The starting design is a 125-residue nanobody directed at a DUF4404 family protein from Paraperlucidibaca, or possibly one domain of it.

Target: MSIQEMNRKMAEWRASMDAHALEPQQRKVMEESMDAMALQFRSNQPPSAEAFESELHRLEMMWAADHPLLATIITETLRRLSAMGI

Starting design: QVQLVESGGGSVQAGGSLRLSCAASGNTDIIAVMGWFRQGPGKEREGVASIITSGGSTYYTDSVKGRFTISQDNAKNTIYLQMNSLKPEDTAMYFCAGALIIESSLLNPANYDYWGRGTQVTVSS

Co-folded model of the target and the binder:
């Protein structure tokens, strides 16, 4: 995945997050996951588009019970990415 | 190979306004975030405002919220910082910066890859 494609996906993720009022700890958890994704891209093994989306689905499932707002943000991110065809 | 050039700095009395400009040139398509940073005498460089270039989302440090506005002109590869209600503590060298990757902190200077040479802003009481 190119850096431009990665940044478009990350921008949609952040836009979904910013559309919600997160408590400081909720925001920190989401931001740590975003930074983990960005770190993979700065490595010599950047994720594919499929790997990026698979990680989002993993976070959605992981948060569904204990962090429902965070899971909702991931669902919205996946919806936005699908609507863009990326 | 991105070059950033700031302009618009100067001296103004407290309560006054200034508008900074930062023109980007070179391979600007790779820049995901543009930001303004400042460094006062004897202080470390701190984030002021940033903008995500693809969607226009903006972020501000608390001390400038409601007074400063970051904006962009996509056609000219230029960002601006409108600074209103200036205070003596806003006195600093102001730097334009560009980041290749969107990270969680959009106001952390360590996350920025390209830097301008700075423009001085001096606010007198």
């Amino acid at each position: 995945m190119s850096i431009q494609e990665m940044n478009r996906k990350m921008a949609e993720w952040r836009a979904s997050m910013d559309a919600h009022a997160l408590e400081p700890q909720q925001r920190k958890v989401m931001e740590e996951s975003m930074d983990a994704m960005a770190l993979q891209f700065r490595s010599n093994q950047p994720p594919s588009a499929e790997a990026f989306e698979s990680e989002l689905h993993r976070l959605e499932m992981m948060w569904a019970a204990d962090h429902p707002l965070l899971a909702t943000i991931i669902t919205e991110t996946l919806r936005r990415l699908s609507a863009m065809g990326i | 190979q991105v070059q950033l050039v700031e302009s618009g700095g100067g001296s103004v009395q407290a309560g006054g306004s200034l508008r900074l400009s930062c023109a980007a040139s070179g391979n600007t398509d790779i820049i995901a975030v543009m930001g303004w940073f400042r460094q006062g005498p004897g202080k470390e460089r701190e984030g002021v405002a940033s903008i995500i270039t693809s969607g226009g989302s903006t972020y501000y440090t608390d001390s400038v919220k409601g007074r400063f506005t970051i904006s962009q002109d996509n056609a000219k590869n230029t960002i601006y910082l409108q600074m209103n209600s200036l205070k003596p503590e806003d006195t600093a060298m102001y730097f334009c910066a560009g980041a290749l990757i969107i990270e969680s902190s959009l106001l952390n200077p360590a996350n920025y890859d390209y830097w301008g040479r700075g423009t001085q802003v001096t606010v007198s009481s």

Numbering is sequential along each chain, not by an antibody scheme. All structures and outcomes here are computed, and experiments might show otherwise.

The binder lays CDR3 across the target's helices. Its backbone hydrogen-bonds to target Asn7, Arg14 and Asp35, Ile101 and Ile102 provide nonpolar contact, and Glu103 and Asp113 form salt bridges with target Arg42. Binder Ala32 in CDR1 rests against target Asn7, while Tyr59 in CDR2 reaches target Arg14 and Asp18. Each mutant is compared with the parent sequence, the best design up to that point.

## Mutant 1: position 102

p.Ile102Val is predicted to be unfavorable for binding. Binder Ile102 lies against target Asn7, Met10 and Ala11, with a backbone hydrogen bond to Asn7. The mutant cannot be placed reliably, suggesting that valine, one carbon shorter, underfills this patch.

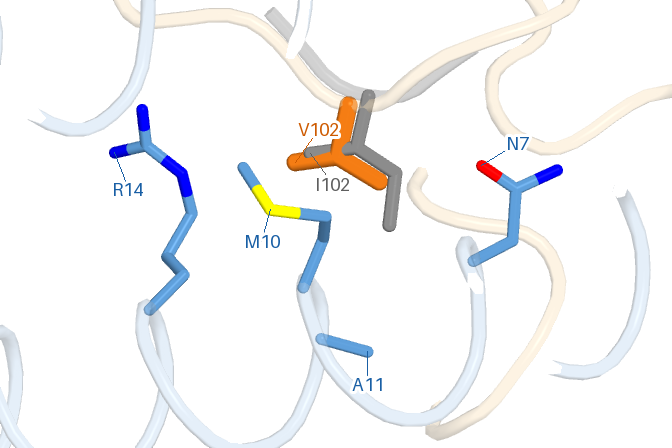
p.Ile102Val beside target Asn7, Met10, Ala11 and Arg14, with the old side chain gray, the new one orange and target residues blue. These views use one predicted model apiece and draw its polar contacts as dashes; a bond that most other predictions lack is treated as absent in the text.

## Mutant 2: position 52

The p.Ile52Tyr mutant is expected to bind more weakly than the parent sequence. Ile52 in CDR2 only grazes target Ala11 and Arg14. With tyrosine the binding mode becomes uncertain, perhaps because the ring needs more room.

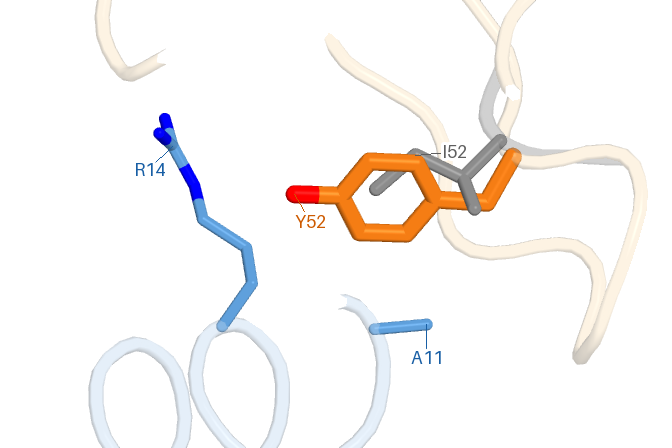
p.Ile52Tyr with target Ala11 and Arg14.

## Mutant 3: position 100

Swapped into the parent sequence, p.Leu100Pro leaves predicted binding about the same. Proline keeps the backbone hydrogen bond to target Asn7, so the leucine side chain seems dispensable, although binder Ile101 loses touch with target Ile3. The replacement is not kept.

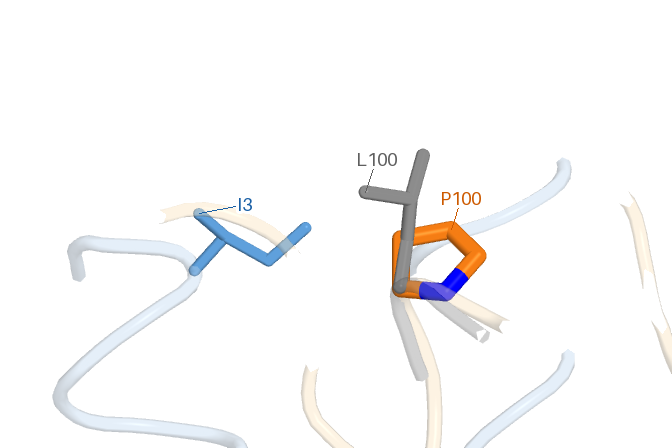
p.Leu100Pro with target Ile3.

## Mutant 4: position 111

Within CDR3, p.Asn111Lys greatly increases predicted affinity and joins the parent sequence. Both residues merely brush target Arg42, and binder Glu103 loses its backbone hydrogen bond to Arg14, so the contacts do not explain the gain. Added positive charge may suit the acidic surface around target Asp35.

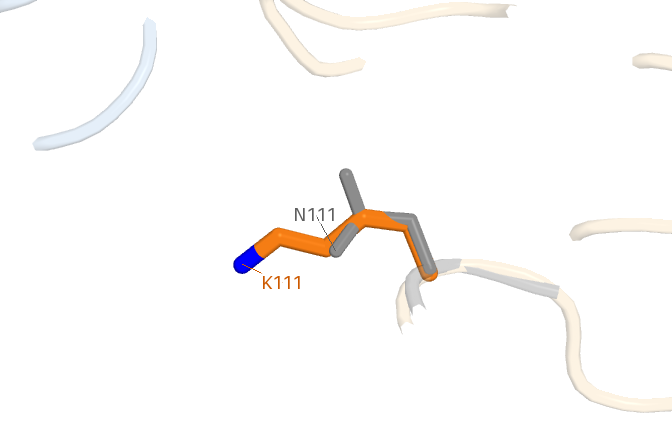
p.Asn111Lys, with no target residue close enough to draw.

## Mutant 5: positions 32, 59 and 104

The p.Ala32Ser/p.Tyr59Lys/p.Ser104Ala mutant performs far worse in the predictions than the parent sequence. It alters the contact with target Asn7 and removes the hydroxyls through which binder Tyr59 and Ser104 can bond to target Asp18 and Asp35. No dependable complex emerges, and no single replacement can be blamed.

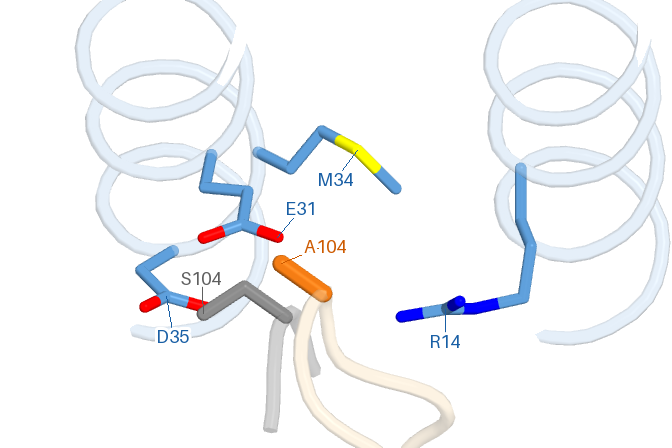
p.Ser104Ala with target Arg14, Glu31, Met34 and Asp35.

## Mutant 6: positions 100, 103 and 104

Under p.Leu100Phe/p.Glu103Ile/p.Ser104Thr, modelled affinity falls steeply. Isoleucine cannot keep binder Glu103's salt bridge to target Arg42, and threonine adds a branch where Ser104 sits close to Glu31 and Asp35. Crowding is plausible, but the placement is too uncertain to tell.

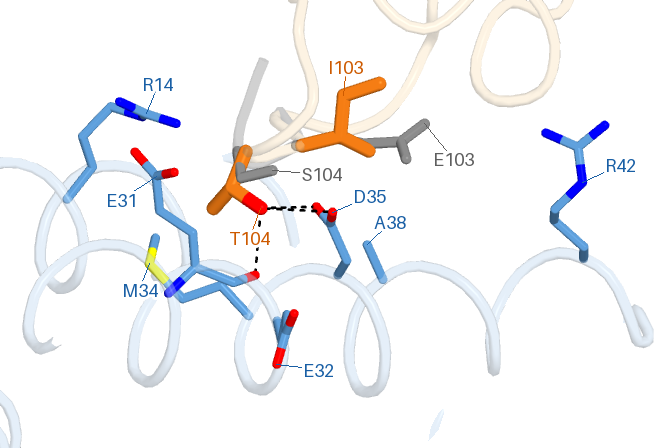
p.Ser104Thr/p.Glu103Ile with target Arg14, Glu31, Asp35, Ala38 and Arg42.

## Mutant 7: position 104

p.Ser104Asp is predicted to be highly unfavorable. Binder Ser104 hydrogen-bonds to target Asp35 and lies against Glu31. Aspartate would put a larger, negative group beside those acids, a likely reason the mutant finds no convincing fit.

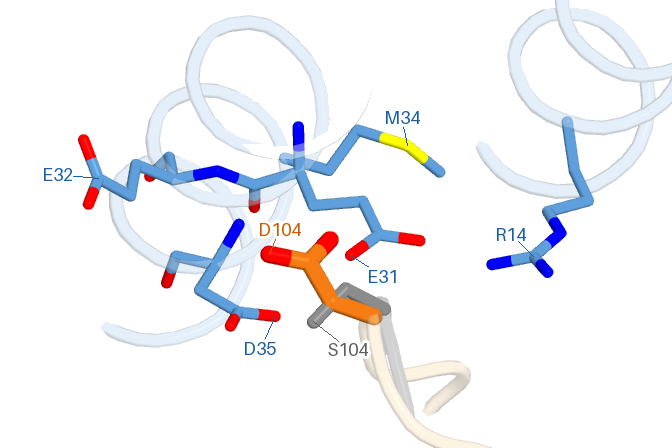
p.Ser104Asp laid onto the parent's pose, with target Arg14, Glu31, Glu32, Met34 and Asp35.

## Mutant 8: positions 52, 101 and 102

The p.Ile52Phe/p.Ile101Asp/p.Ile102Ser mutant is expected to bind far more weakly, and its orientation is unresolved. Binder Ile101 covers target Phe41 and Arg42, while Ile102 covers Met10. Making both polar probably sacrifices nonpolar contact, though the ring at 52 may contribute too.

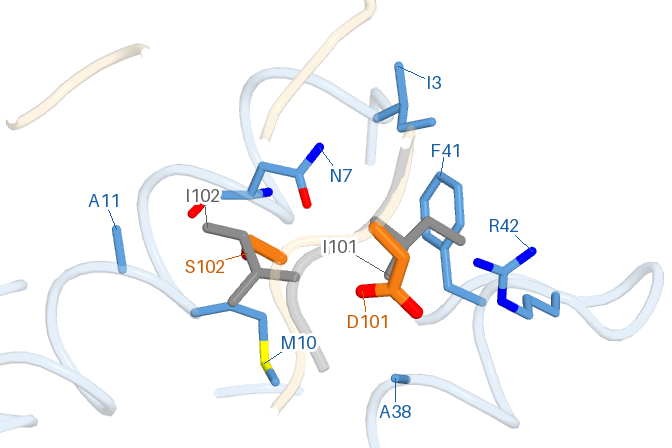
p.Ile102Ser/p.Ile101Asp laid onto the parent's pose, with target Asn7, Met10, Phe41 and Arg42.

## Mutant 9: positions 29, 52 and 101

Introducing p.Asp29Arg/p.Ile52Arg/p.Ile101Leu severely impairs predicted binding, leaving no trustworthy placement. Binder Asp29 only skims target Gln4. Arginine at 52 could repel target Arg14, and leucine reshapes the contact with Phe41, but these effects cannot be separated.

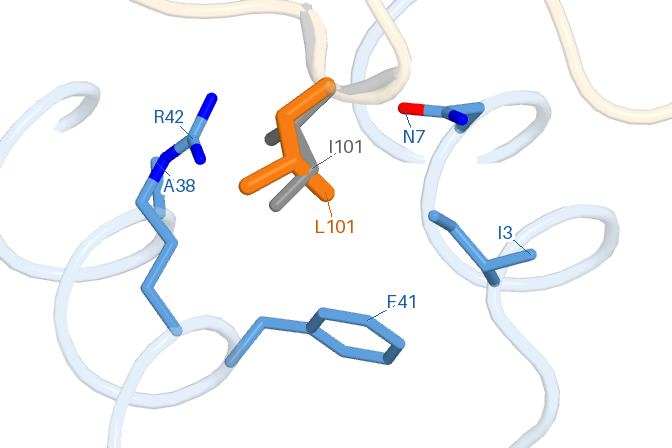
p.Ile101Leu laid onto the parent's pose, with target Ile3, Ala38, Phe41 and Arg42.

## Mutant 10: positions 103, 104 and 105

Together, p.Glu103Ala/p.Ser104Ala/p.Ser105Arg increase predicted affinity, and all three enter the parent sequence. Binder Ala103 gives up the salt bridge to target Arg42, but removes a negative charge near Asp35 and regains the backbone bond to Arg14. Ala104 keeps its backbone bonds and now touches target Met34.

Where binder Ser105 had no lasting contact, arginine lies along target Glu31 and Glu32 and engages Asp35 through a salt bridge and a backbone bond. Binder Lys111 also pairs with Asp35. Better charge matching probably outweighs the contacts lost between binder Ala32 and target Asn7, and between Ile102 and target Ala11.

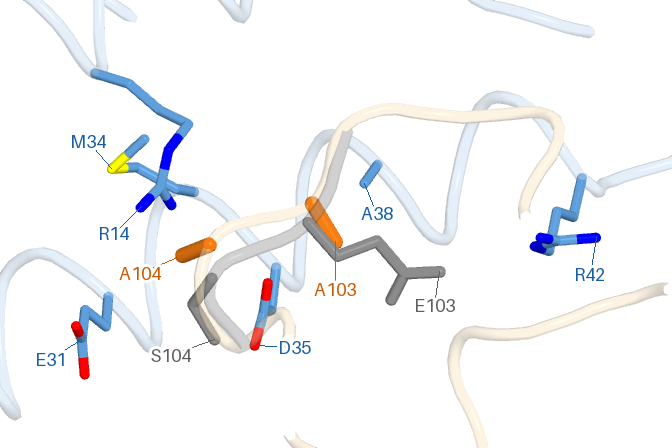
p.Ser104Ala/p.Glu103Ala with target Arg14, Glu31, Met34, Asp35 and Arg42.

## Mutant 11: positions 103, 105 and 111

Against the target, p.Ala103Gly/p.Arg105Gly/p.Lys111Asn is predicted to fare far worse than the parent sequence. The salt bridges to target Asp35 vanish, as does the backbone bond from position 103 to Arg14, leaving these residues only glancing contacts. The glycines may also loosen the loop.

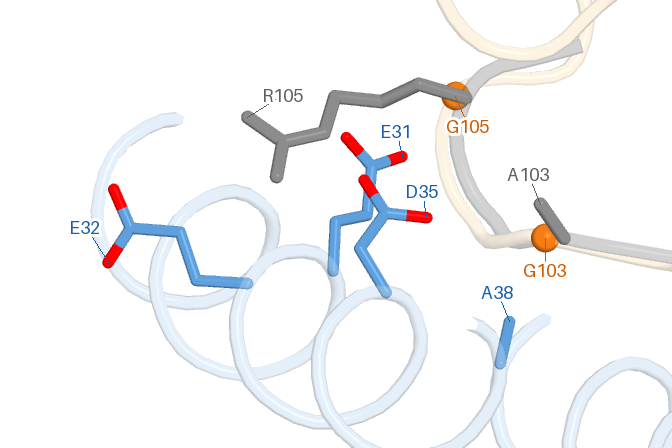
p.Arg105Gly/p.Ala103Gly with target Glu31, Glu32, Asp35 and Ala38.

## Mutant 12: positions 52, 59 and 101

With p.Ile52Val/p.Tyr59Thr/p.Ile101Ala, computed affinity drops sharply and the docking becomes unreliable. All three side chains shrink, two of them beside target Arg14. Alanine could hardly span target Ala38, Phe41 and Arg42 as binder Ile101 does, though its share of the loss is unknown.

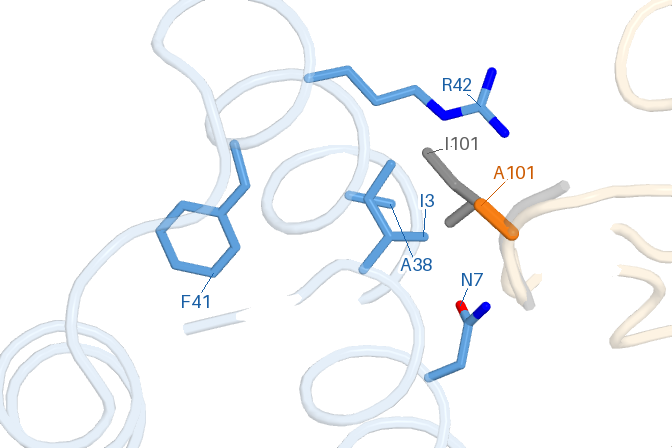
p.Ile101Ala with target Ile3, Ala38, Phe41 and Arg42.

## Mutant 13: position 57

p.Ser57Thr is roughly neutral for predicted binding and is not kept. Neither residue at this CDR2 position holds a steady contact, so the extra methyl group presumably has little to act on.

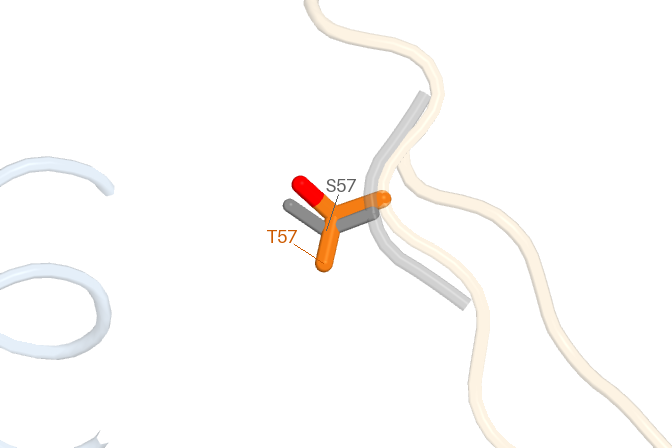
p.Ser57Thr, with no target residue near enough to show.

## Mutant 14: positions 32, 104 and 105

The p.Ala32Val/p.Ala104Trp/p.Arg105Asn mutant is expected to bind much more weakly, with no credible pose. Binder Ala32 is now marginal to the interface. Tryptophan probably overfills Ala104's space by target Glu31 and Met34, and asparagine lacks the charge to pair with Asp35.

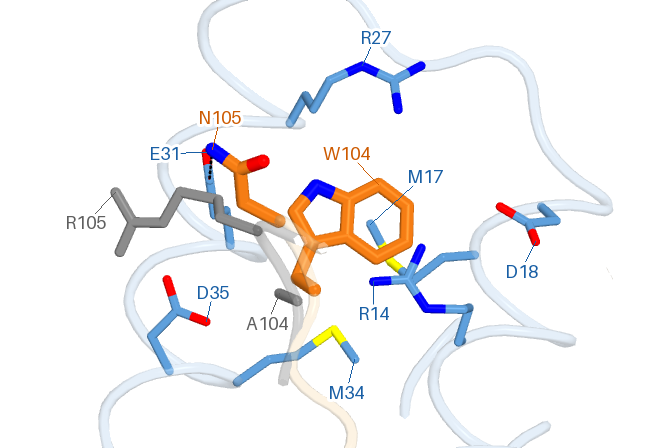
p.Ala104Trp/p.Arg105Asn with target Arg14, Glu31, Met34 and Asp35.

## Mutant 15: positions 52, 100 and 104

Placed in the parent sequence, p.Ile52Leu/p.Leu100Glu/p.Ala104Leu strongly impairs modelled binding and leaves the complex ill-defined. Leucine at 104 might push the loop's backbone away from target Arg14 and Asp35. The reshaped residue 52 and the new charge near target Asn7 could also matter.

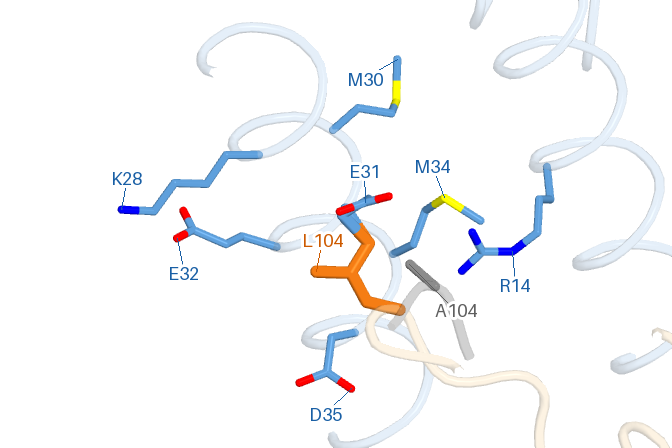
p.Ala104Leu with target Arg14, Glu31, Met34 and Asp35.

## Mutant 16: position 105

On its own, p.Arg105Leu greatly decreases predicted affinity. Leucine still touches target Asp35, but loses the salt bridge, the backbone bond and the contacts with Glu31 and Glu32. Binder Ala32's return to target Asn7 does not compensate. This isolates Arg105's value and suggests that the acidic patch wants a long, positive side chain.

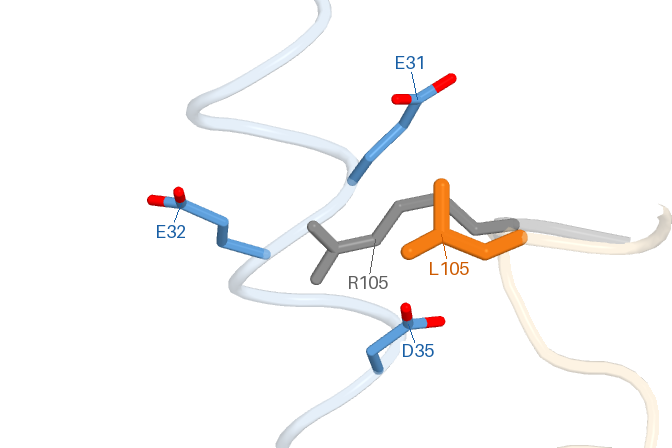
p.Arg105Leu with target Glu31, Glu32 and Asp35.

## Mutant 17: position 59

The p.Tyr59Asp mutant outperforms the parent sequence in the predictions and takes its place. Tyrosine's hydrogen bonds to target Arg14 and Asp18 disappear, and aspartate makes no stable contact. Binder Ile52, however, now settles against Arg14. That closer fit, or a longer-range attraction to Arg14, may help, but the contacts give no firm explanation.

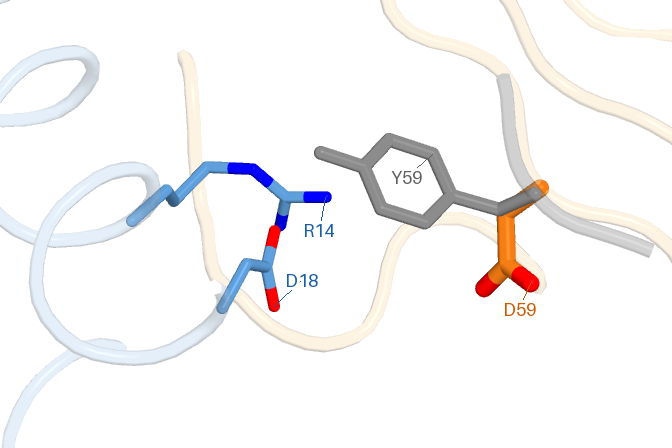
p.Tyr59Asp with target Arg14 and Asp18.

## Mutant 18: positions 100, 102 and 104

Under p.Leu100Pro/p.Ile102Leu/p.Ala104Met, predicted affinity falls a long way, and the binder's position is uncertain. Proline alone was tolerated in an earlier parent. Suspicion therefore rests on leucine's altered shape against target Asn7 and Met10, and on methionine's bulk beside Met34.

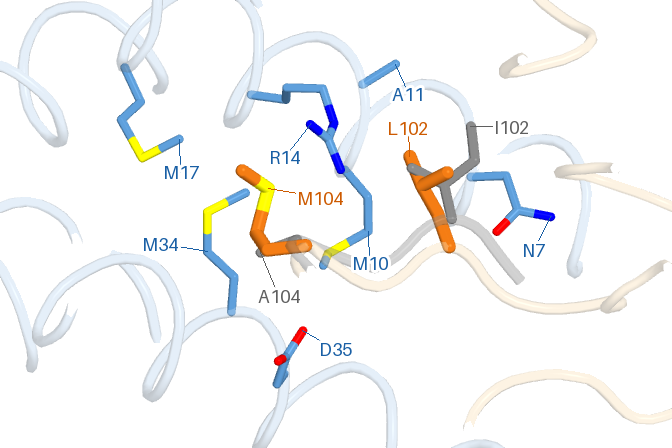
p.Ala104Met/p.Ile102Leu with target Asn7, Met10, Arg14, Met34 and Asp35.

## What this target wants

The best design carries p.Tyr59Asp/p.Glu103Ala/p.Ser104Ala/p.Ser105Arg/p.Asn111Lys. It is predicted to bind far better than the start, with a confidently modelled interface.

Final design: QVQLVESGGGSVQAGGSLRLSCAASGNTDIIAVMGWFRQGPGKEREGVASIITSGGSTDYTDSVKGRFTISQDNAKNTIYLQMNSLKPEDTAMYFCAGALIIAARLLNPAKYDYWGRGTQVTVSS

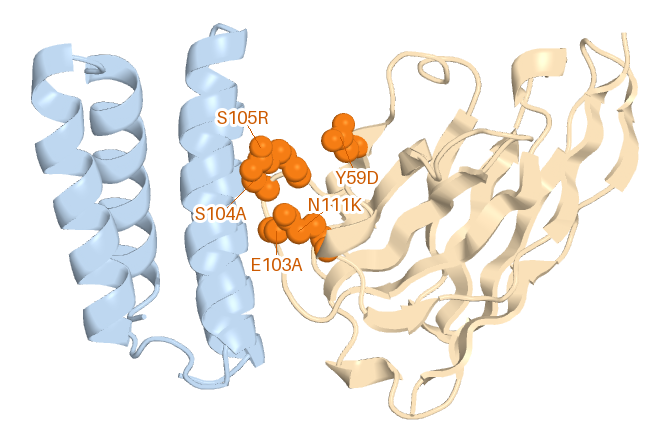
The whole final complex, with the target pale blue, the binder pale orange and side chains that differ from the start as orange spheres.

The predictions favor a CDR3 whose backbone, from 100 to 105, bonds to target Asn7, Arg14 and Asp35. Binder Ile101 supplies nonpolar contact with target Ile3, Ala38, Phe41 and Arg42, and Ile102 with Asn7 and Met10. Small side chains appear to suit 103 and 104, although the alanines there were never tested alone.

Positive charge is favored at binder 105 and 111, facing target Asp35, while binder Asp113 keeps its salt bridge to target Arg42. In CDR2, the preferred pair is Ile52, against target Arg14, and Asp59. Positions 57 and 100 tolerate threonine and proline respectively.

Single replacements argue against valine at 102, tyrosine at 52, an acid at 104 and a hydrophobic residue in place of Arg105. Combined replacements caution, less directly, against bulk at 104 and against replacing Ile101.